A binder at this site must cover a largely helical surface where hydrophobic side chains lie among charged ones, burying the former without stripping the latter of water and partners. The target is the tRNA (cytidine(34)-2'-O)-methyltransferase of a Paracoccaceae bacterium, and the binder is a 63-residue miniprotein. All structures and binding changes here are computed from predicted interfaces, not measured.

Target sequence: MTRKLHLAAFQTDFAHNLGSMIRLCACFGVTLDIIEPCGFPLSQKSLKEAALDYSDQCEMILHSDWSEFKEYSKNRRLILLSTKAKRSLWDFNFNLNDTLIMGRETQGVPDYVLDQCDSAVTIPMPGGGRSLNVAISAGIAISEATRKLKFK

Starting binder: MPKDFDEFESEEEWREILREFAEFLRENQKKYGPDSEYDKEDLEEFLEIMEKRFKPREAPAKN

Co-folded model of the target and the binder:
């Protein structure tokens, strides 16, 4: 059982967003779970194009579907980042066995994914009413989680 | 071998990594431009959050 923070990218639509999340995870030493199918062909070549030199610096785990990811993650707490959540990211208490899940860029996650997550958090926005790019949202959430877990 | 996040030796090392990621986002915005999914408003929001919430902790106030 790994006690390391994970980021999970659910069926990411665009390669550059996945590449940004790979860079993020390489930077912060977080494992990336990639939940297929993506909106682009997912191959070793496409990962290197999206992440450039960072694909070798990020521990990545490919899951062919949600069911495979859920079985892999059965001993982890699953935290969905969603604009629809009521719990603020800023007030959330993270654990080392947490996996933070990012949905698809425009469609988020289907209900069967939402129903299987242990919690959901949102990034409070001044003025309200808009969502951020998925990779930028992941950057904010991973930065906060690693800050809280490593430093108080 | 990738460095685990809990192997950072100091808060300053963590902040340097945050700065590296922020610079990567700026370079992507320049490369893909205003027609990219990275609109300028989203990047500005990220940078504002980084500055406000992730500032170095100040010394306790002396009253």
């Amino acid at each position: 059982m790994t006690r390391k923070l994970h980021l999970a990218a659910f069926q990411t639509d665009f390669a550059h967003n996945l590449g940004s999340m790979i860079r993020l995870c390489a930077c912060f030493g977080v494992t990336l779970d990639i939940i297929e199918p993506c909106g682009f062909p997912l191959s070793q070549k496409s990962l290197k194009e999206a992440a450039l030199d960072y694909s070798d610096q990020c521990e990545m785990i490919l899951h062919s579907d949600w069911s495979e990811f859920k079985e892999y993650s059965k001993n982890r707490r699953l935290i969905l980042l969603s604009t629809k959540a009521k719990r603020s990211l800023w007030d959330f208490n993270f654990n080392l066995n947490d996996t933070l899940i990012m949905g698809r860029e425009t469609q988020g996650v289907p209900d069967y994914v939402l129903d299987q997550c242990d919690s959901a958090v949102t990034i409070p926005m001044p003025g309200g009413g808009r969502s951020l790019n998925v990779a930028i949202s992941a950057g904010i959430a991973i930065s906060e989680a690693t800050r809280k877990l490593k430093f108080k | 071998m990738p460095k685990d996040f809990d192997e950072f030796e100091s808060e300053e090392e963590w902040r340097e990594i945050l700065r590296e990621f922020a610079e990567f986002l700026r370079e992507n915005q320049k490369k893909y431009g205003p027609d990219s999914e990275y609109d300028k408003e989203d990047l500005e929001e990220f940078l504002e959050i980084m500055e406000k919430r992730f500032k170095p902790r100040e010394a306790p106030a002396k009253n």

Every change is in the binder. Each mutant is built on and compared with the baseline, the best design so far.

## Mutant 1

D4L+E41R is predicted to weaken binding greatly, and no reliable pose emerges. In the baseline, binder Asp4 and Glu41 form salt bridges with target Lys4 and Arg130. Leucine cannot pair with a charge and arginine would face a like one, so either change could be responsible.

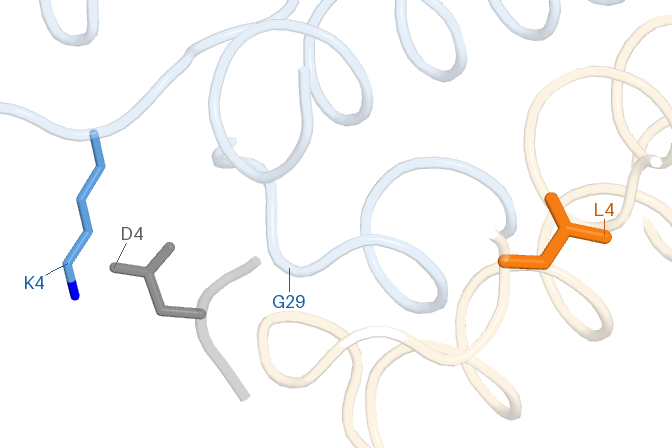
D4L overlaid on the baseline pose near target Lys4 and Gly29, with the old side chain gray, the new one orange and target residues blue. Dashes in these pictures mark polar contacts in a single prediction; the description keeps to bonds found in a majority of the models.

## Mutant 2

The modelled interface deteriorates sharply with F21R+E45F, leaving the binder's placement uncertain. Binder Phe21 originally rests on target Arg23 and Leu24, and Glu45 on target Met125 and Leu132. A positive charge beside Arg23 is a plausible cause, although it is not tested alone.

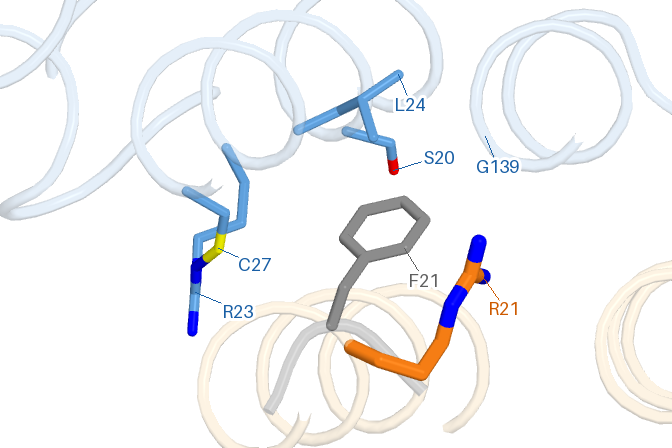
F21R overlaid on the baseline pose near target Arg23, Leu24 and Cys27.

## Mutant 3

L43W+R53M is a poorer predicted binder, with no dependable pose. Binder Leu43 only grazes target Ile136 in the baseline, while Arg53 lies against target Trp90. Tryptophan may be too bulky, or methionine may lack the attraction of a cation for an aromatic ring.

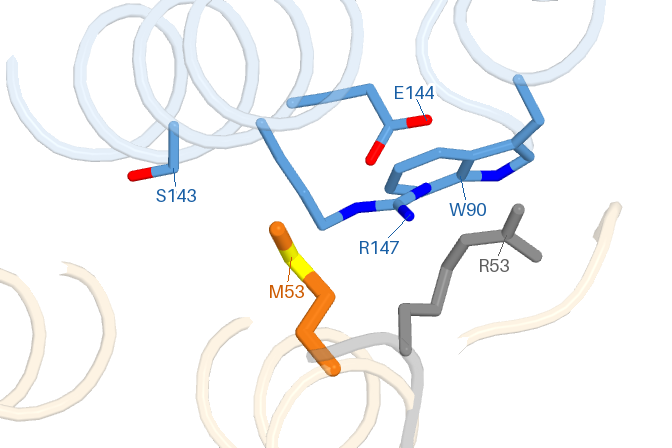
R53M with target Trp90, Glu144 and Arg147.

## Mutant 4

F8S+E11Q leaves predicted binding about the same, and the baseline stands. Binder Ser8 gives up the phenylalanine's contacts with target Phe28 and Lys150, and Gln11 only brushes target Phe151. The pose shifts, possibly compensating: binder Ser10 reaches Phe151, and Glu45 pairs with target Arg130.

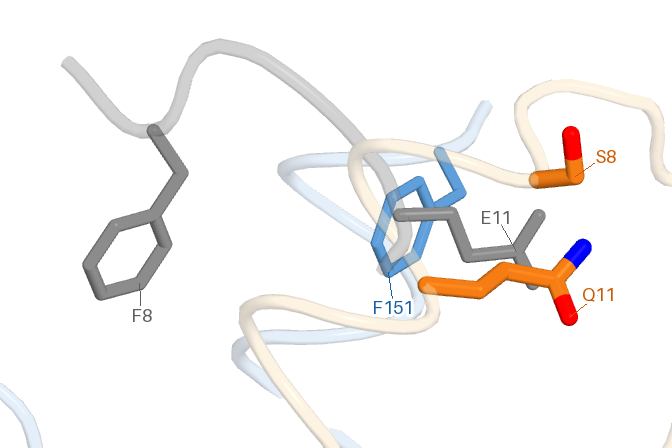
F8S+E11Q near target Phe151, with the old binder overlaid on the new pose.

## Mutant 5

F8G+F24Q+E45L is predicted to destabilize the complex severely, and no trustworthy pose is found. The changes remove the binder's Phe8 ring from target Phe28, its Phe24 ring from target Ser20 and Arg23, and its Glu45 charge. Since serine is tolerated at position 8 in mutant 4, losing that ring is unlikely to be the whole explanation.

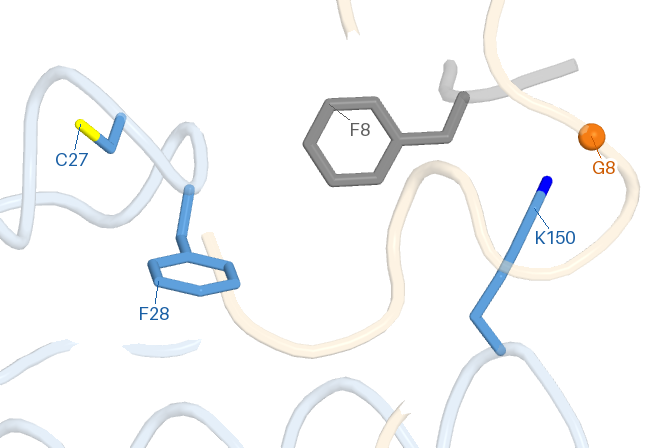
F8G overlaid on the baseline pose near target Cys27, Phe28 and Lys150.

## Mutant 6

Predicted binding weakens with D4F+D42W+R53F, and the pose is unresolved. Aromatic rings replace binder residues that pair with target Lys4 and Arg130 or lie on target Trp90. Asp42 also hydrogen-bonds to the backbone of target Asn133, so added bulk probably fails to repay the lost polar interactions.

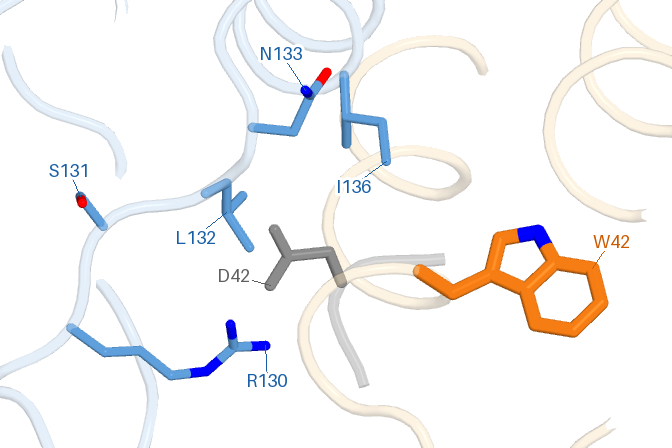
D42W overlaid on the baseline pose near target Arg130, Leu132 and Asn133.

## Mutant 7

R57Y makes no appreciable difference to predicted binding and is not adopted. Neither side chain at this binder loop position touches the target consistently, although binder Arg53 gains a hydrogen bond to the backbone of target Trp90.

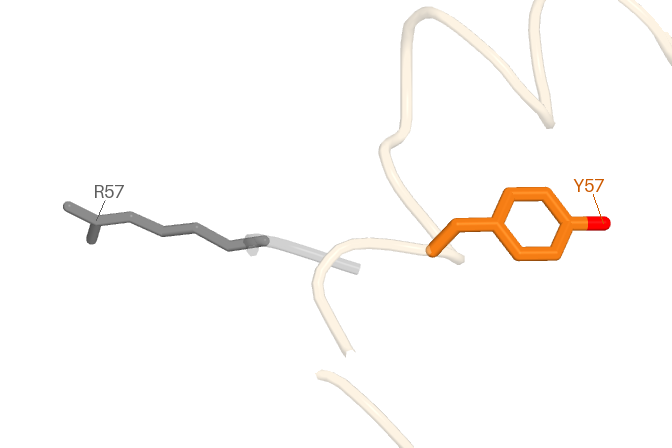
R57Y with the old binder overlaid on the new pose and no target residue close enough to draw.

## Mutant 8

F5Y+Y38V+R57Y is predicted to strengthen binding and becomes the baseline. Binder Tyr5 keeps the phenylalanine's packing on target Leu96, Thr146 and Leu149 and adds a hydrogen bond to the backbone of target Leu5. Binder Val38 trades the tyrosine's contacts with target His16, Ser20 and Asn133 for hydrophobic Ile136. R57Y is neutral alone, so the gain probably comes from one or both of the others.

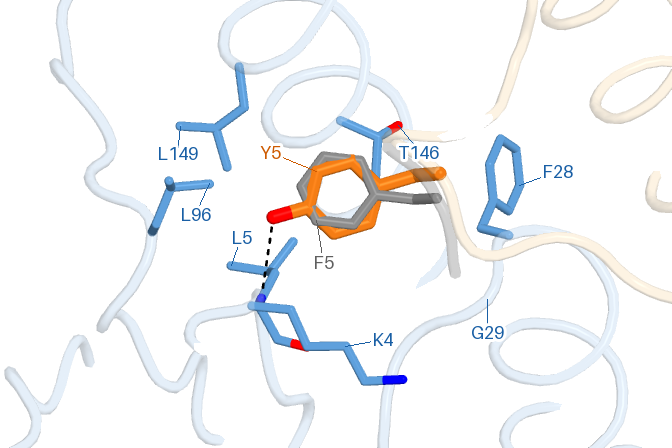
F5Y with target Leu5, Phe28, Thr146 and Leu149.

## Mutant 9

The modelled interface improves with L18I+L43I, and both changes are carried forward. Binder position 18 moves from target Phe28 to Ser143, while position 43 makes no lasting target contact. Binder Trp14 gains a hydrogen bond to the Ser143 backbone and Met50 reaches target Ile140, suggesting that the helices settle into a better fit.

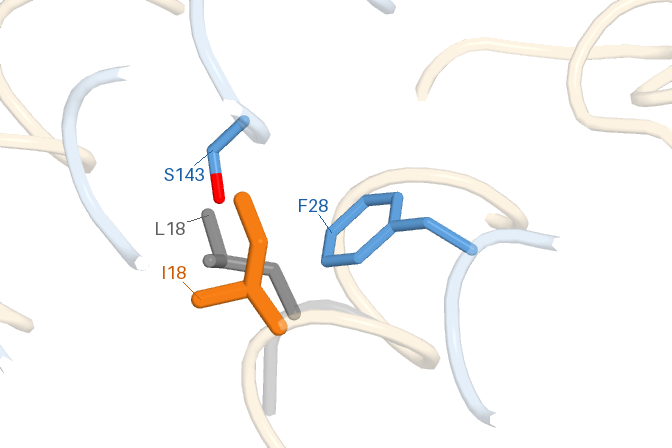
L18I with target Phe28 and Ser143.

## Mutant 10

F8W gives a better predicted binder, which becomes the baseline. Binder Trp8 retains the contact with target Phe28 and the backbone hydrogen bond to Lys150, and now also packs against target Thr146, Lys150 and Phe151. The larger ring appears to cover surface that phenylalanine leaves open.

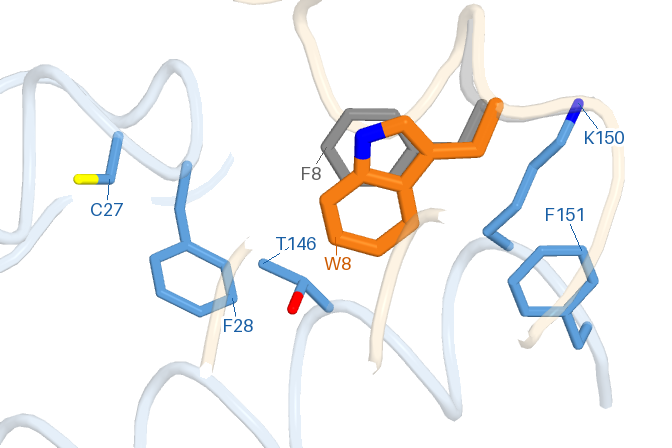
F8W with target Phe28, Thr146, Lys150 and Phe151.

## Mutant 11

With I17T, predicted binding is essentially unchanged, so the baseline stays. Binder Thr17 touches target Cys27 and Phe28 just as isoleucine does, and its similar branched shape seems sufficient.

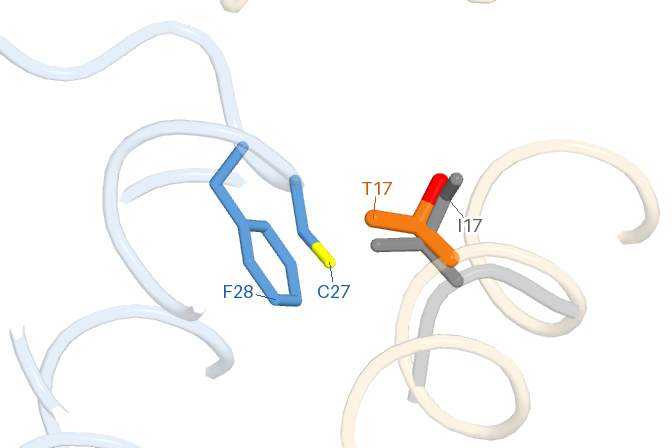
I17T with target Cys27 and Phe28.

## Mutant 12

E11L+N28L+Y32F+D42E is predicted to stabilize the complex and becomes the baseline. Binder Leu11 replaces a salt bridge to target Arg147 with packing, and still touches target Phe151. Binder Leu28 and Phe32 both cover target His16 and Leu52, whereas the old residues do not reach Leu52. Binder Glu42 exchanges contact with target Ile136 for a hydrogen bond to the Asn133 backbone. Greater hydrophobic burial is a likely reason, but no change is isolated.

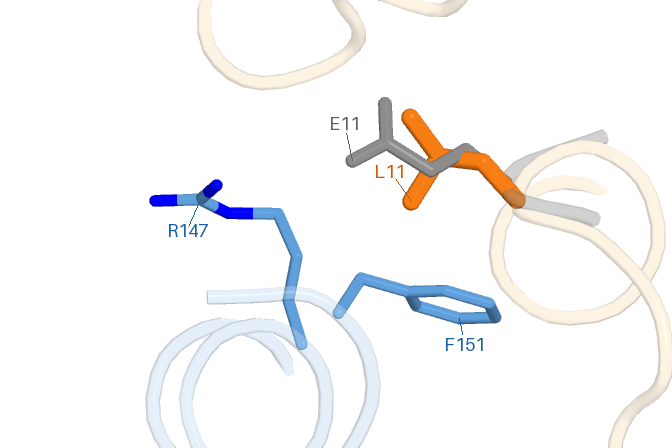
E11L with target Arg147 and Phe151.

## Mutant 13

E20I+E27Q+F46Y has little effect on the modelled interface's quality and is set aside. Binder Tyr46 preserves packing on target Ile136, Gly139 and Ile140 and adds a hydrogen bond to Ser143. However, binder Ile20 loses the salt bridge to target Arg23, and Gln27 loosens from target Leu52. Gains and losses may cancel.

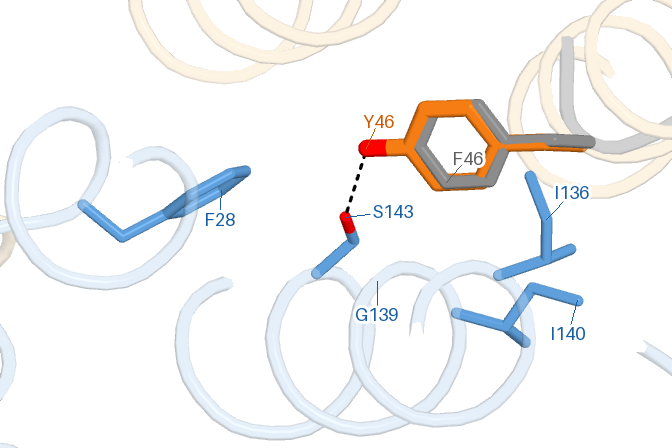
F46Y with target Ile136, Gly139, Ile140 and Ser143.

## Mutant 14

K3F+F24V is predicted to weaken binding. Binder Phe3 gains a backbone hydrogen bond with target Gly29, but Val24 keeps only target Arg23 and Tyr54, losing Ser20, Ala51 and Leu52. Binder Leu28 and Phe32 also leave Leu52, which suggests that the Phe24 ring supports this whole cluster.

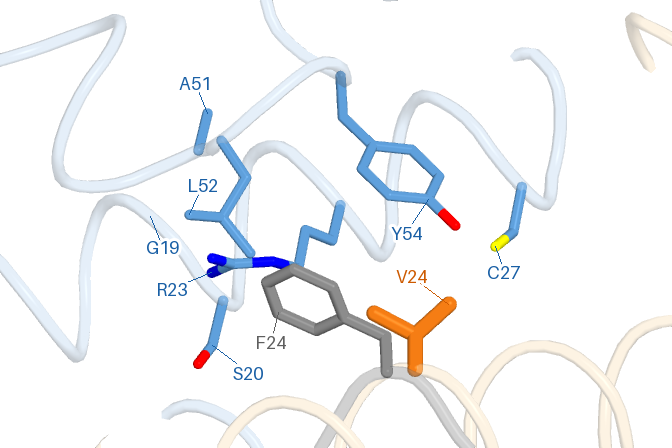
F24V with target Ser20, Arg23, Ala51, Leu52 and Tyr54.

## Mutant 15

The modelled interface deteriorates with D6N+S10D+E45P. Binder Asp10 packs more closely on target Phe151, but Asn6 loses both the salt bridge to target Lys4 and the backbone hydrogen bond to Lys150. Binder Pro45 gives up the pairing with target Arg130 and may also distort the second helix.

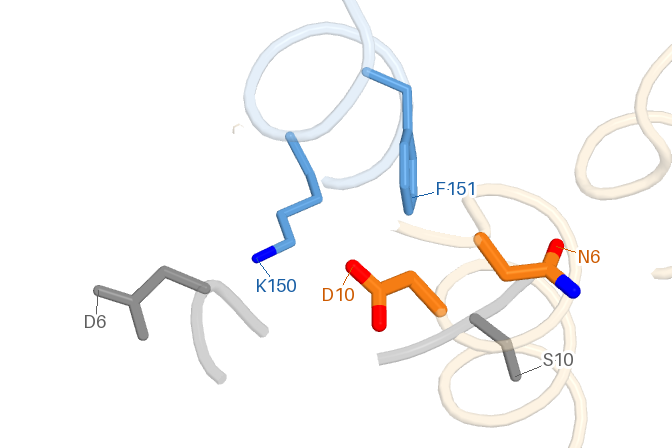
D6N+S10D near target Lys150 and Phe151, with the old binder overlaid on the new pose.

## Mutant 16

I17T+E37G is a better predicted binder and takes over as the baseline. Binder Thr17 again keeps target Cys27 and Phe28. Gly37 sheds the glutamate's contacts with target Phe14 and Asn17 but retains the backbone hydrogen bond to Asn133. I17T is neutral on an earlier baseline, which points toward E37G, though the contacts do not explain the gain.

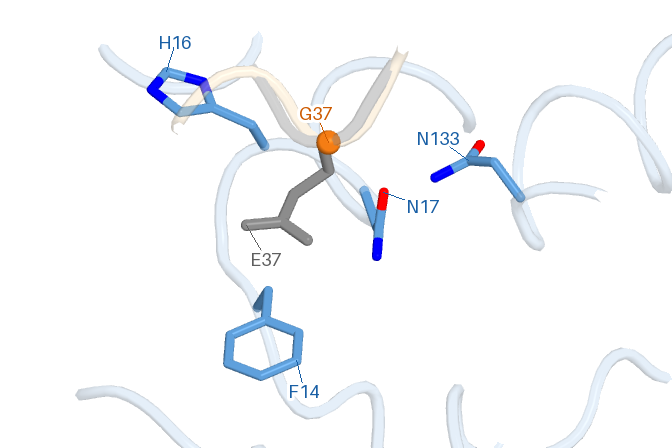
E37G with target Phe14, Asn17 and Asn133.

## Mutant 17

W14R+V38F is predicted to destabilize the complex. Binder Arg14 touches target Phe151 but abandons the tryptophan's packing on Ser143 and Arg147 and its hydrogen bond to the Ser143 backbone. Binder Phe38 meets target Asn133 and Ile136 as valine does, making the loss of Trp14 the likelier cause.

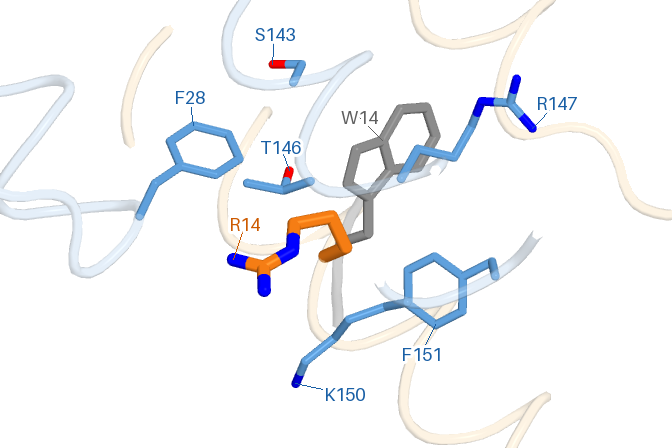
W14R with target Ser143, Arg147 and Phe151.

## Mutant 18

Predicted binding falls steeply with W14E+F21T, and the binder cannot be placed reliably. The changes remove the binder's Trp14 ring from target Ser143 and Arg147 and its Phe21 ring from target Arg23 and Leu24. Smaller polar side chains probably cannot fill these spaces, even though glutamate could in principle pair with Arg147.

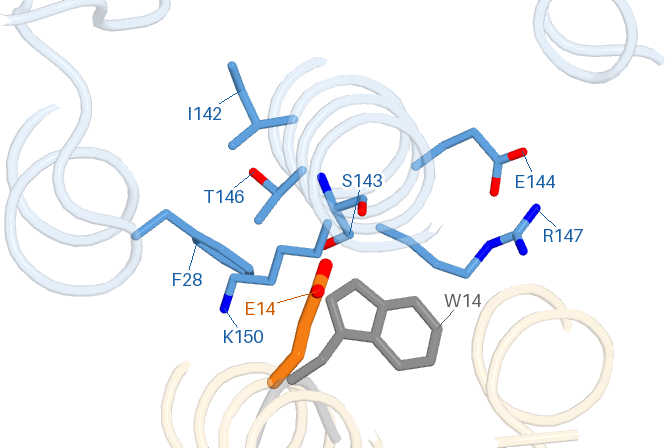
W14E with target Phe28, Ser143 and Arg147.

## What the target wants

The best design is mutant 16, a far better predicted binder than the start, with a confidently modelled interface. It carries F5Y+F8W+E11L+I17T+L18I+N28L+Y32F+E37G+Y38V+D42E+L43I+R57Y.

Final binder: MPKDYDEWESLEEWRETIREFAEFLRELQKKFGPDSGVDKEEIEEFLEIMEKRFKPYEAPAKN

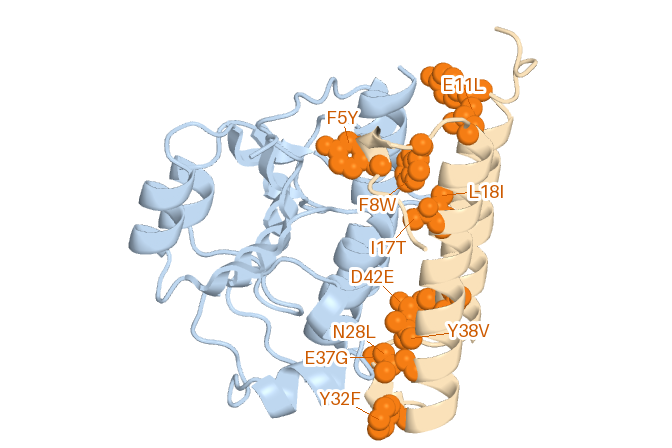
The final complex, with the target pale blue, the binder pale orange and side chains that differ from the start as orange spheres.

The predictions favor large aromatic side chains along the binder's opening loop and first helix. Tyr5 lies on target Thr146 and Leu149, Trp8 spans target Phe28 and Phe151, and Trp14 covers target Ser143 and Arg147. Binder Phe21 rests on target Arg23 and Leu24, while Phe24, Leu28 and Phe32 gather around target Leu52. Only F8W shows a predicted gain on its own, so the other preferences are inferred from combined changes and contacts.

On the second helix, the modelled interface relies on hydrophobic Phe46, Ile49 and Met50 around target Ile140, with binder Arg53 against target Trp90 and Glu144. Acidic side chains suit binder positions 4 and 45, opposite target Lys4 and Arg130, and position 42, beside the target's Asn133 backbone. Small residues suffice at binder positions 17, 37 and 38.

The predictions argue against replacing the binder's rings at 14, 21 and 24 with smaller or charged residues, removing its charges at 4, 6, 42, 45 and 53, placing arginine opposite a target arginine, or putting proline in the second helix.